# Shaping a minibinder for a HAD family phosphatase

The target is a HAD family phosphatase from Alphaproteobacteria, or possibly one domain of it. Its binding site spans several helices and loops, mixing aromatic side chains with charged and polar ones.

Target sequence: MFSAIIFDCDGVLVNSESIHLALELDHLAALGLTYDRTEYVHRVKGRSWPDFLSILSGDHEAAFGTPLPEHFSGELSGAVWQAFESRLAAMDGAAALLDSISYPLAVASSSGHQTLRKKLEMTALLDFFDPHVVSSDHVENAKPAPDIFLHAAERLGVAPDRCLVIEDSVNGVLGARAAGMVAWGYTGDAKGEASLPARLKEAGAADVFAHHDEIRQQLGQER

Starting minibinder, 65 residues: MKKKSRYSRFIDLMFEAYELFKKVVERSGLSSLSKEEIEDLFLELLSRFNGDPEKLISYFKSLLR

The predicted pose of the binder on its target:
Amino acid sequence: MFSAIIFDCDGVLVNSESIHLALELDHLAALGLTYDRTEYVHRVKGRSWPDFLSILSGDHEAAFGTPLPEHFSGELSGAVWQAFESRLAAMDGAAALLDSISYPLAVASSSGHQTLRKKLEMTALLDFFDPHVVSSDHVENAKPAPDIFLHAAERLGVAPDRCLVIEDSVNGVLGARAAGMVAWGYTGDAKGEASLPARLKEAGAADVFAHHDEIRQQLGQER
Amino acid sequence: MKKKSRYSRFIDLMFEAYELFKKVVERSGLSSLSKEEIEDLFLELLSRFNGDPEKLISYFKSLLR
Repeated sequence: MFSAIIFDCDGVLVNSESIHLALELDHLAALGLTYDRTEYVHRVKGRSWPDFLSILSGDHEAAFGTPLPEHFSGELSGAVWQAFESRLAAMDGAAALLDSISYPLAVASSSGHQTLRKKLEMTALLDFFDPHVVSSDHVENAKPAPDIFLHAAERLGVAPDRCLVIEDSVNGVLGARAAGMVAWGYTGDAKGEASLPARLKEAGAADVFAHHDEIRQQLGQER
Repeated sequence: MKKKSRYSRFIDLMFEAYELFKKVVERSGLSSLSKEEIEDLFLELLSRFNGDPEKLISYFKSLLR
């Protein structure tokens, strides 16, 4: 039984990761570079923008004998920015799930404060959480440290062992567990990442769900 | 391990860059520009910095100094 629920934002509440990844793959495919999605993500994770572009330019050189066209990076960045402004949406079933919950709610995100609020505003989810919107600006240490989740619980006035965290990342699950909270994994924005459910379980997720309707039904059973 | 961080980092930097850009526009006395004109100028500047939001942020901060 829980007394509060803390949601991650990107990939849990909003579809930000799938928009970005899809545009990268589409723009690369337009240049004749086709990638396995899982291998692509593994190759470029943790890379800065310049390092990411350097990797892709090497791929283009290997395939075609030339580096990436000079206009590629600007065109990709512009397309991603415009897509976020026009296509950022709540994950399917997110609003219905949030509307069904009678517990106090918070959002805890690695995004900066203004960015987090903007994403929640753009997707009509902010009112479910305000004023319990916890960003990277509110804490010293990022996930997998427990700081952001402990801060959210403090704002909600709920003991950590009475909190449920909904997360889509290994680091997020590790952070929730380090905070003494129950974590459920969510994979709905990570289509094609076959290893993710197992990795979330290994990190300590008590259960993993692919859709918010499943979470809503499970919360109904926990009553 | 850092996959969500890279994508979240990029969009955070782009939102930060745009907020800084709006402040630059306001201080420069360009308040007569339409929303579309402001957006187009932002995208042109982003292209001039090779789509790198970190460079764009640094540039805008130097203008606001």

The binder meets the site with two helices and nearby loops. Each candidate adds a mutation to the baseline, the best design up to that point. Nothing was tested in a laboratory: all structures and effects on binding are a model's predictions.

## 1. What does arginine in place of Lys2 do?

Arginine comes out about level with the baseline in the prediction. The binder's loop residue Lys2 rests against target Gly46, whereas arginine makes a backbone hydrogen bond with target Asn171 and approaches the like charge of target Lys45. The new bond and the repulsion may offset each other. Lys2 stays.

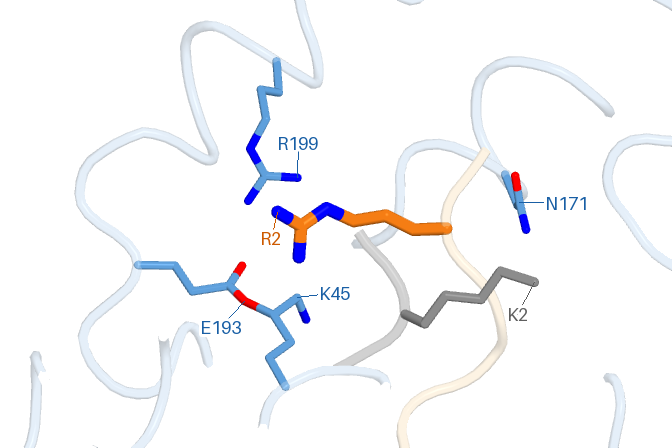
Arginine (orange) in place of Lys2 (gray), with target Lys45 and Asn171 among the residues in blue. These views use one predicted model apiece and draw its polar contacts as dashes; the text goes by what most predictions agree on, which may be fewer bonds.

## 2. How does alanine in place of Lys4 fare?

Alanine is expected to make little difference, and the baseline stands. Lys4, in the same binder loop, forms a salt bridge with target Asp8 but lies near the positive target Lys143. Alanine sheds both the attraction and the repulsion, perhaps an even trade, and only grazes target Ser110. Elsewhere, binder Asp12 gains a hydrogen bond to target Thr115.

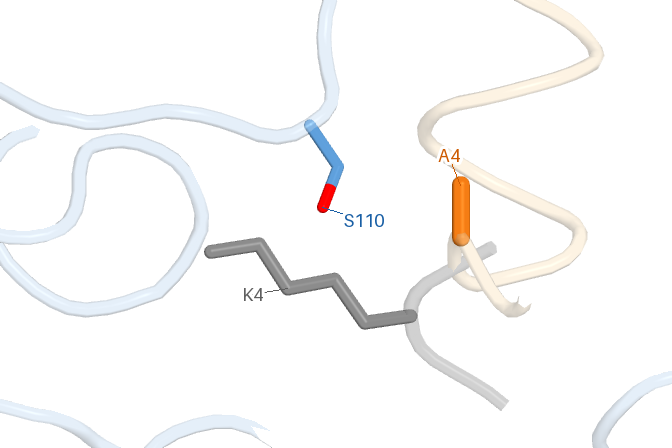
Alanine in place of Lys4, beside target Ser110.

## 3. What happens with lysine in place of Leu46?

Lysine comes out far behind in the prediction. Leu46, on the binder's second helix, sits against target Ser77, and the mutant cannot be placed on the target with confidence. A plausible reason is the cost of bringing a charge into a closely packed spot with little water to stabilize it.

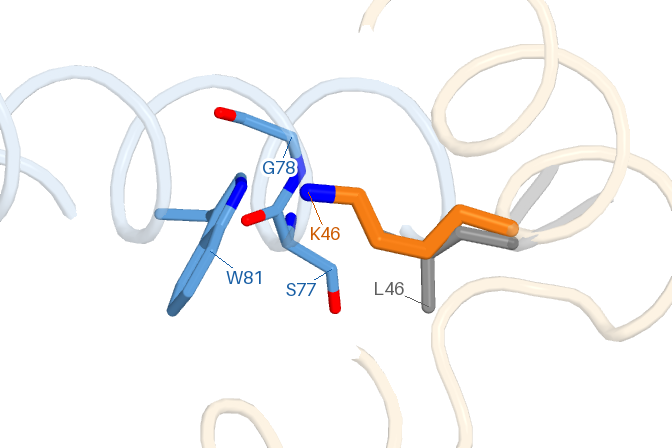
Lysine in place of Leu46, overlaid on the baseline pose near target Ser77, Gly78 and Trp81.

## 4. Does leucine in place of Lys4 change anything?

With leucine, predicted binding is about the same, so Lys4 remains. Leucine gives up the charge interactions with target Asp8 and Lys143 and leans on target Ser110, while binder Asp12 switches its hydrogen bond from target Ser111 to Thr115. Since lysine, alanine and leucine fare alike, this position appears tolerant.

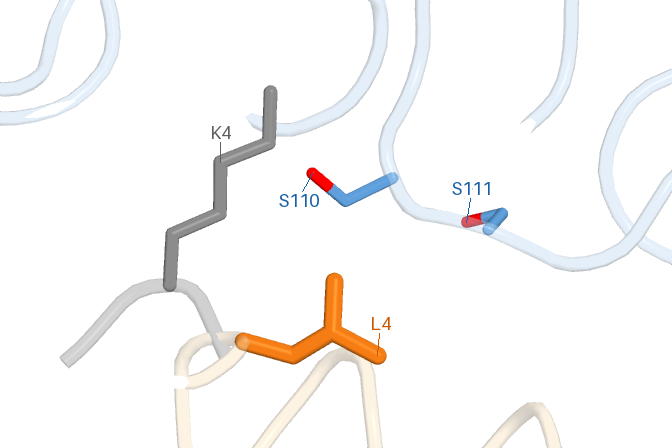
Leucine in place of Lys4, with target Ser110 and Ser111.

## 5. What comes of phenylalanine in place of Gly51?

Phenylalanine is expected to hurt badly. The backbone of Gly51, in a binder loop, hydrogen bonds with target Trp49 and Ser77, and no reliable complex emerges after the mutation. Glycine can approach closely and adopt backbone angles that other residues resist, so a bulky ring probably crowds the target or distorts the loop.

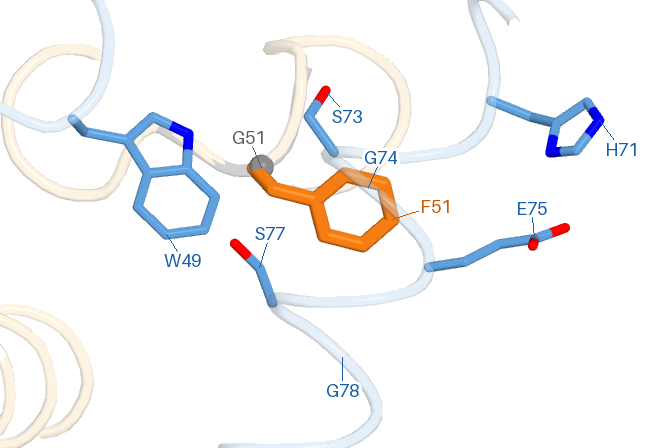
Phenylalanine in place of Gly51, overlaid on the baseline pose near target Trp49, Ser73, Gly74 and Ser77.

## 6. How does valine in place of Ile11 compare?

Valine falls behind the baseline in the prediction. Both side chains reach target Phe84 from the binder's first helix, so the contact partner alone does not explain the loss. Valine is one carbon smaller and may fill the space beside the ring less completely.

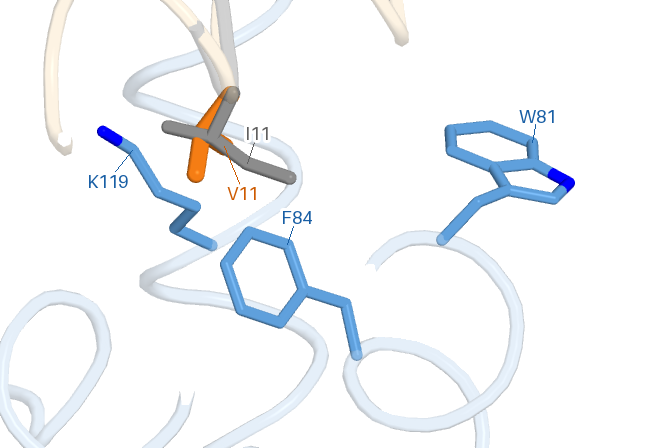
Valine in place of Ile11, with target Trp81, Phe84 and Lys119.

## 7. What about alanine in place of Ile11?

The prediction puts alanine far behind. Where isoleucine meets target Phe84, alanine offers only a methyl group, and the binder's placement becomes uncertain. The decline from isoleucine through valine to alanine suggests that this position needs hydrophobic bulk.

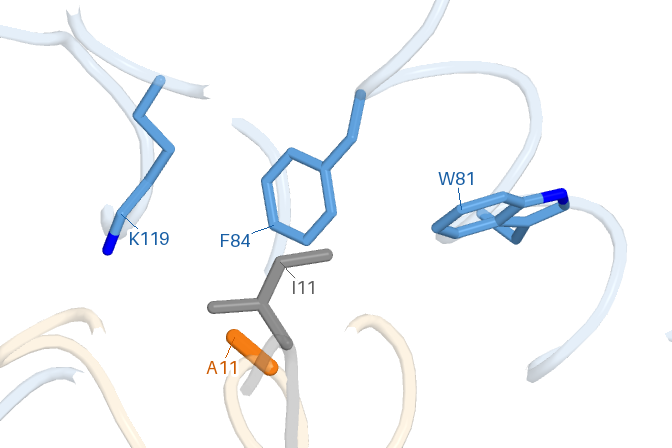
Alanine in place of Ile11, overlaid on the baseline pose near target Trp81, Phe84 and Lys119.

## 8. What is the effect of glutamine in place of Phe15?

This mutation is expected to hurt a great deal. Phe15, on the binder's first helix, nestles among target Trp81, Thr115, Lys118 and Met122. With glutamine, the model finds no convincing arrangement. A flexible, polar amide is probably a poor substitute for a broad ring against tryptophan, methionine and the hydrocarbon stem of lysine.

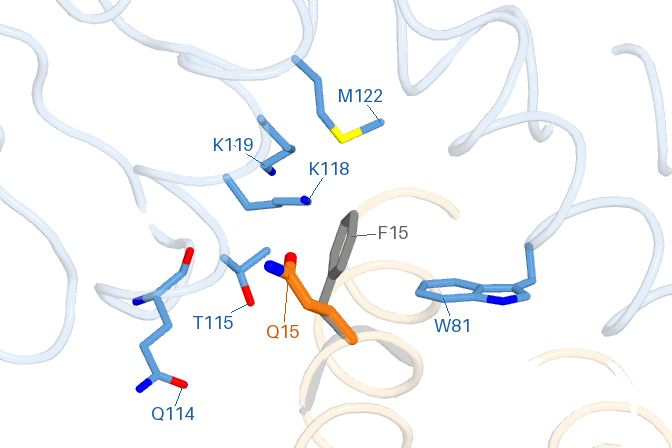
Glutamine in place of Phe15, overlaid on the baseline pose near target Trp81, Thr115, Lys118 and Met122.

## 9. How does aspartate in place of Glu19 fare?

Aspartate comes out ahead in the prediction, and this candidate becomes the baseline. Glu19, on the binder's first helix, only brushes target Gln114, and the shorter aspartate keeps the charge but has no consistent target partner in this candidate. The gains lie elsewhere, as binder Ile11 now also meets target Ser16 and Leu88. The helix may settle differently, though the contacts at position 19 do not explain the benefit.

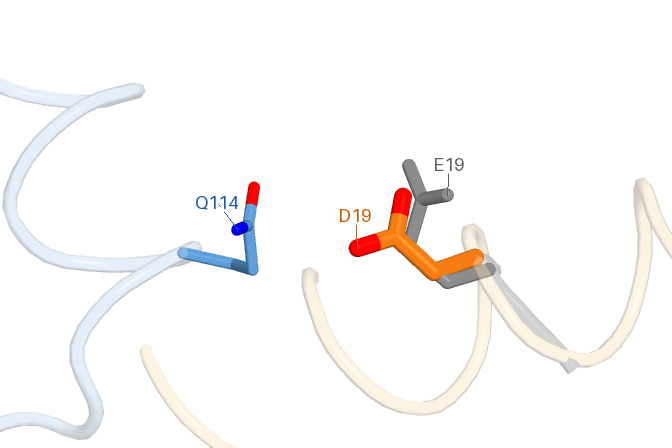
Aspartate in place of Glu19, with target Gln114.

## 10. What does lysine in place of Arg6 do?

Lysine lands far behind the new baseline in the prediction. From the binder's first helix, Arg6 forms a salt bridge with target Glu24, hydrogen bonds to the backbone of target Val44 and lies against target Phe52. The lysine candidate has no trustworthy pose. Positive charge alone seems insufficient, probably because arginine's longer reach and flat guanidinium group let it serve several partners at once.

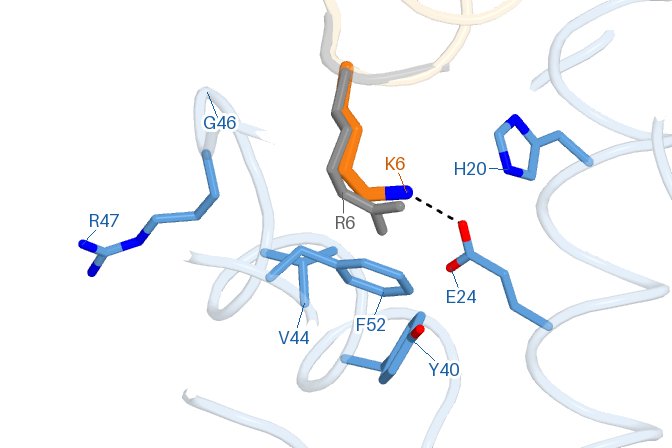
Lysine in place of Arg6, with target His20, Glu24, Val44 and Phe52.

## 11. What happens with arginine in place of Tyr7?

Arginine is expected to hurt. Tyr7, on the binder's first helix, lies across target Glu17, His20, Leu21 and Glu24 and hydrogen bonds to the last of these. Arginine still touches the first three and forms salt bridges with both glutamates. These apparently do not make up for the ring's fit, perhaps because exposed charges compete with water. Among other shifts, binder Lys4 nears the like charge of target Lys119, which may add a cost.

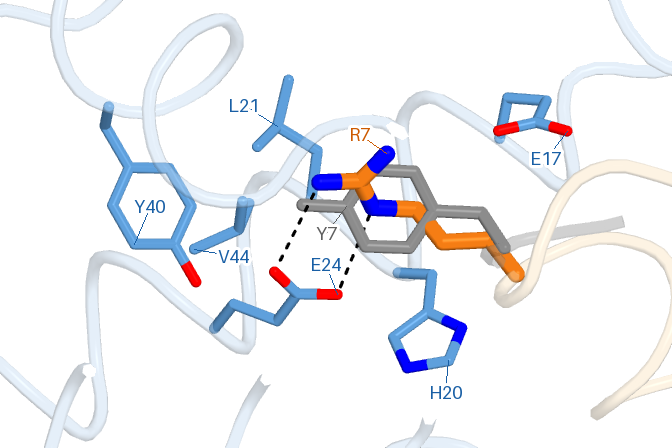
Arginine in place of Tyr7, with target Glu17, His20, Leu21 and Glu24.

## 12. How does glutamine in place of Leu46 compare?

In the prediction, glutamine comes out far behind. Leucine's packing against target Ser77 gives way to glancing contacts with target Gly74, Ser77, Gly78 and Trp81, and binder Ile11 loses target Leu88. New hydrogen bonds elsewhere, including one from binder Glu39 to target Trp81, do not compensate. As with lysine, a polar end seems ill suited to lying against this target helix.

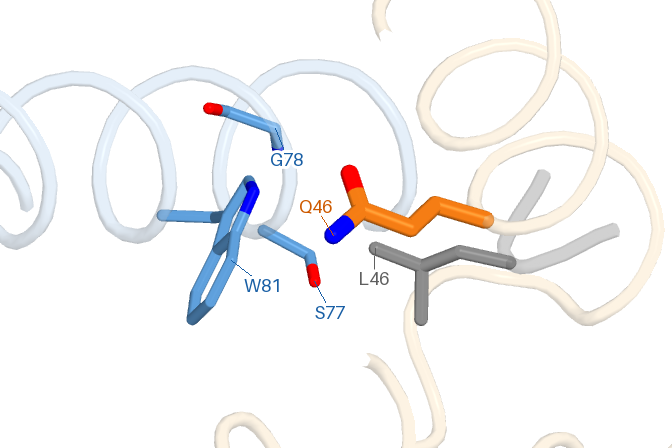
Glutamine in place of Leu46, with target Ser77, Gly78 and Trp81.

## 13. What comes of methionine in place of Phe10?

Methionine is expected to help, and it joins Asp19 in the baseline. Phe10, on the binder's first helix, contacts target His20, Trp49, Ser77, Val80 and Phe84, of which methionine keeps His20, Trp49 and Phe84. Binder Met14 now reaches target Ser77 and Phe84, and binder Arg6 gains a hydrogen bond to target His20.

There are losses too: binder Ser5 and Ser8 give up hydrogen bonds to target Glu17, and binder Asp12 leaves target Thr115. On balance, a flexible hydrophobic chain may fit among the target's rings in a way that lets its neighbors settle better.

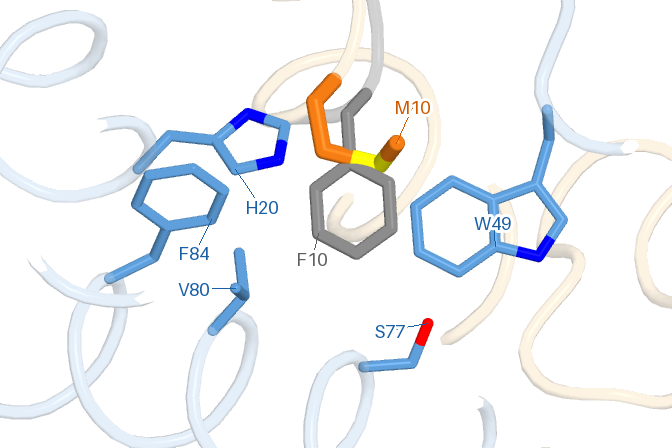
Methionine in place of Phe10, with target His20, Trp49, Ser77, Val80 and Phe84.

## 14. Does glutamine in place of Arg9 change anything?

Glutamine comes out behind in the prediction. Neither residue at this position on the binder's first helix keeps a lasting contact with the target, so any explanation is indirect. Binder Arg6 loses its hydrogen bond to target His20, while binder Ser8 comes against target Asp10. Arg9 may help through its charge or by steadying the helix.

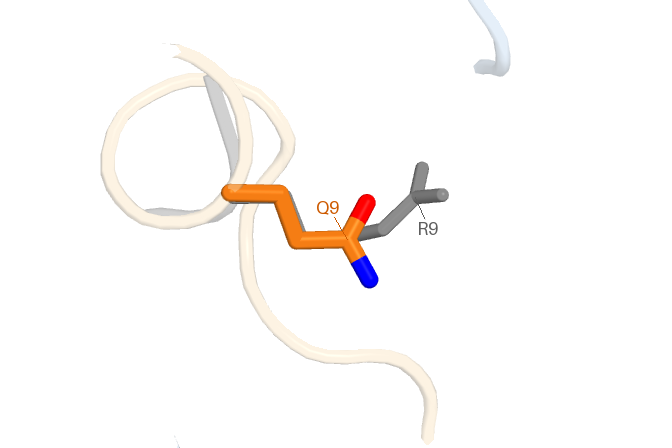
Glutamine in place of Arg9, with no target residue near enough to draw.

## 15. What is the effect of proline in place of Leu46?

Proline is expected to hurt severely. Leucine rests on target Ser77, whereas the proline candidate yields no dependable complex. Proline lacks the backbone hydrogen that a helix needs and may kink the binder's second helix. Like lysine and glutamine, it also removes leucine's projecting nonpolar tip.

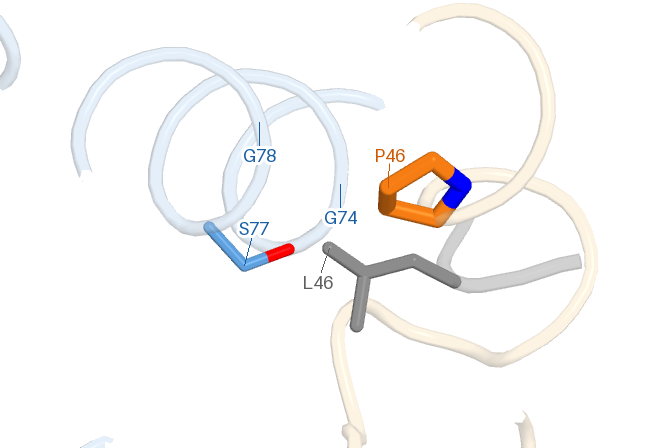
Proline in place of Leu46, overlaid on the baseline pose near target Gly74, Ser77 and Gly78.

## 16. What about valine in place of Leu43?

The prediction places valine behind, so Leu43 stays. From the binder's second helix, leucine covers target Gly78, Trp81 and Gln82, which valine only skims. The shorter side chain probably lacks the reach. Binder Lys35 gains a salt bridge with target Glu85, but backbone hydrogen bonds are lost between binder Arg6 and target Lys45, and between binder Gly51 and target Ser77.

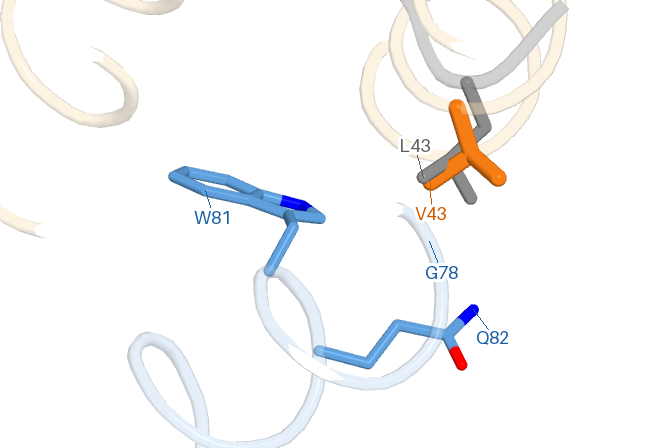
Valine in place of Leu43, with target Gly78, Trp81 and Gln82.

## Which design leads overall?

The best design carries aspartate in place of Glu19 and methionine in place of Phe10, and it comes out far ahead of the start in the prediction. Its interface is modelled with confidence, and here binder Asp19 does hydrogen bond to target Gln114.

Final sequence: MKKKSRYSRMIDLMFEAYDLFKKVVERSGLSSLSKEEIEDLFLELLSRFNGDPEKLISYFKSLLR

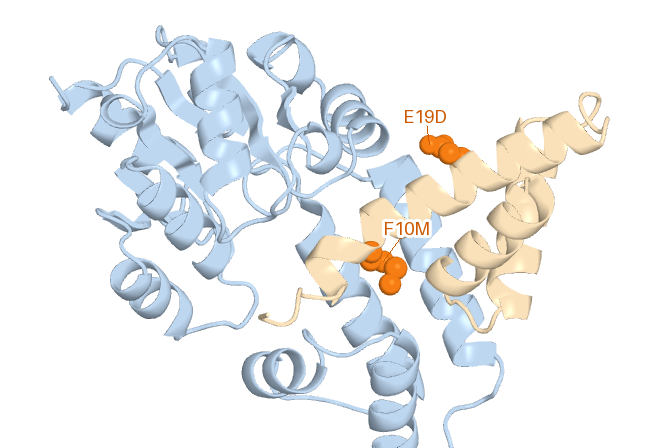
The final complex, with the target pale blue, the binder pale orange and the mutated side chains Met10 and Asp19 as orange spheres.

## What does this target want from a binder?

The predictions favor a well-fitted hydrophobic face against target Trp49, Trp81 and Phe84. On the binder's first helix, that means flexible methionine at 10, the full bulk of isoleucine at 11 and an aromatic ring at 15. On the second, leucine is preferred at 43 and 46. Binder Met14, Tyr18 and Phe42 also contact target Trp81, though none was varied.

Around that face, the predictions favor binder Arg6 and Tyr7 at target His20 and Glu24, and glycine at binder position 51, whose backbone bonds with target Trp49 and Ser77. The binder also fares better with aspartate at 19 and arginine at 9, for less clear reasons, while its positions 2 and 4 tolerate the mutations tried.

The changes expected to hurt are shrinking binder positions 11 or 43, making 15 or 46 polar, putting proline at 46 and adding bulk at 51. Keeping only the charge at 6, or trading the ring at 7 for salt bridges, is also disfavored: in these predictions, a side chain's shape matters even where the charges match.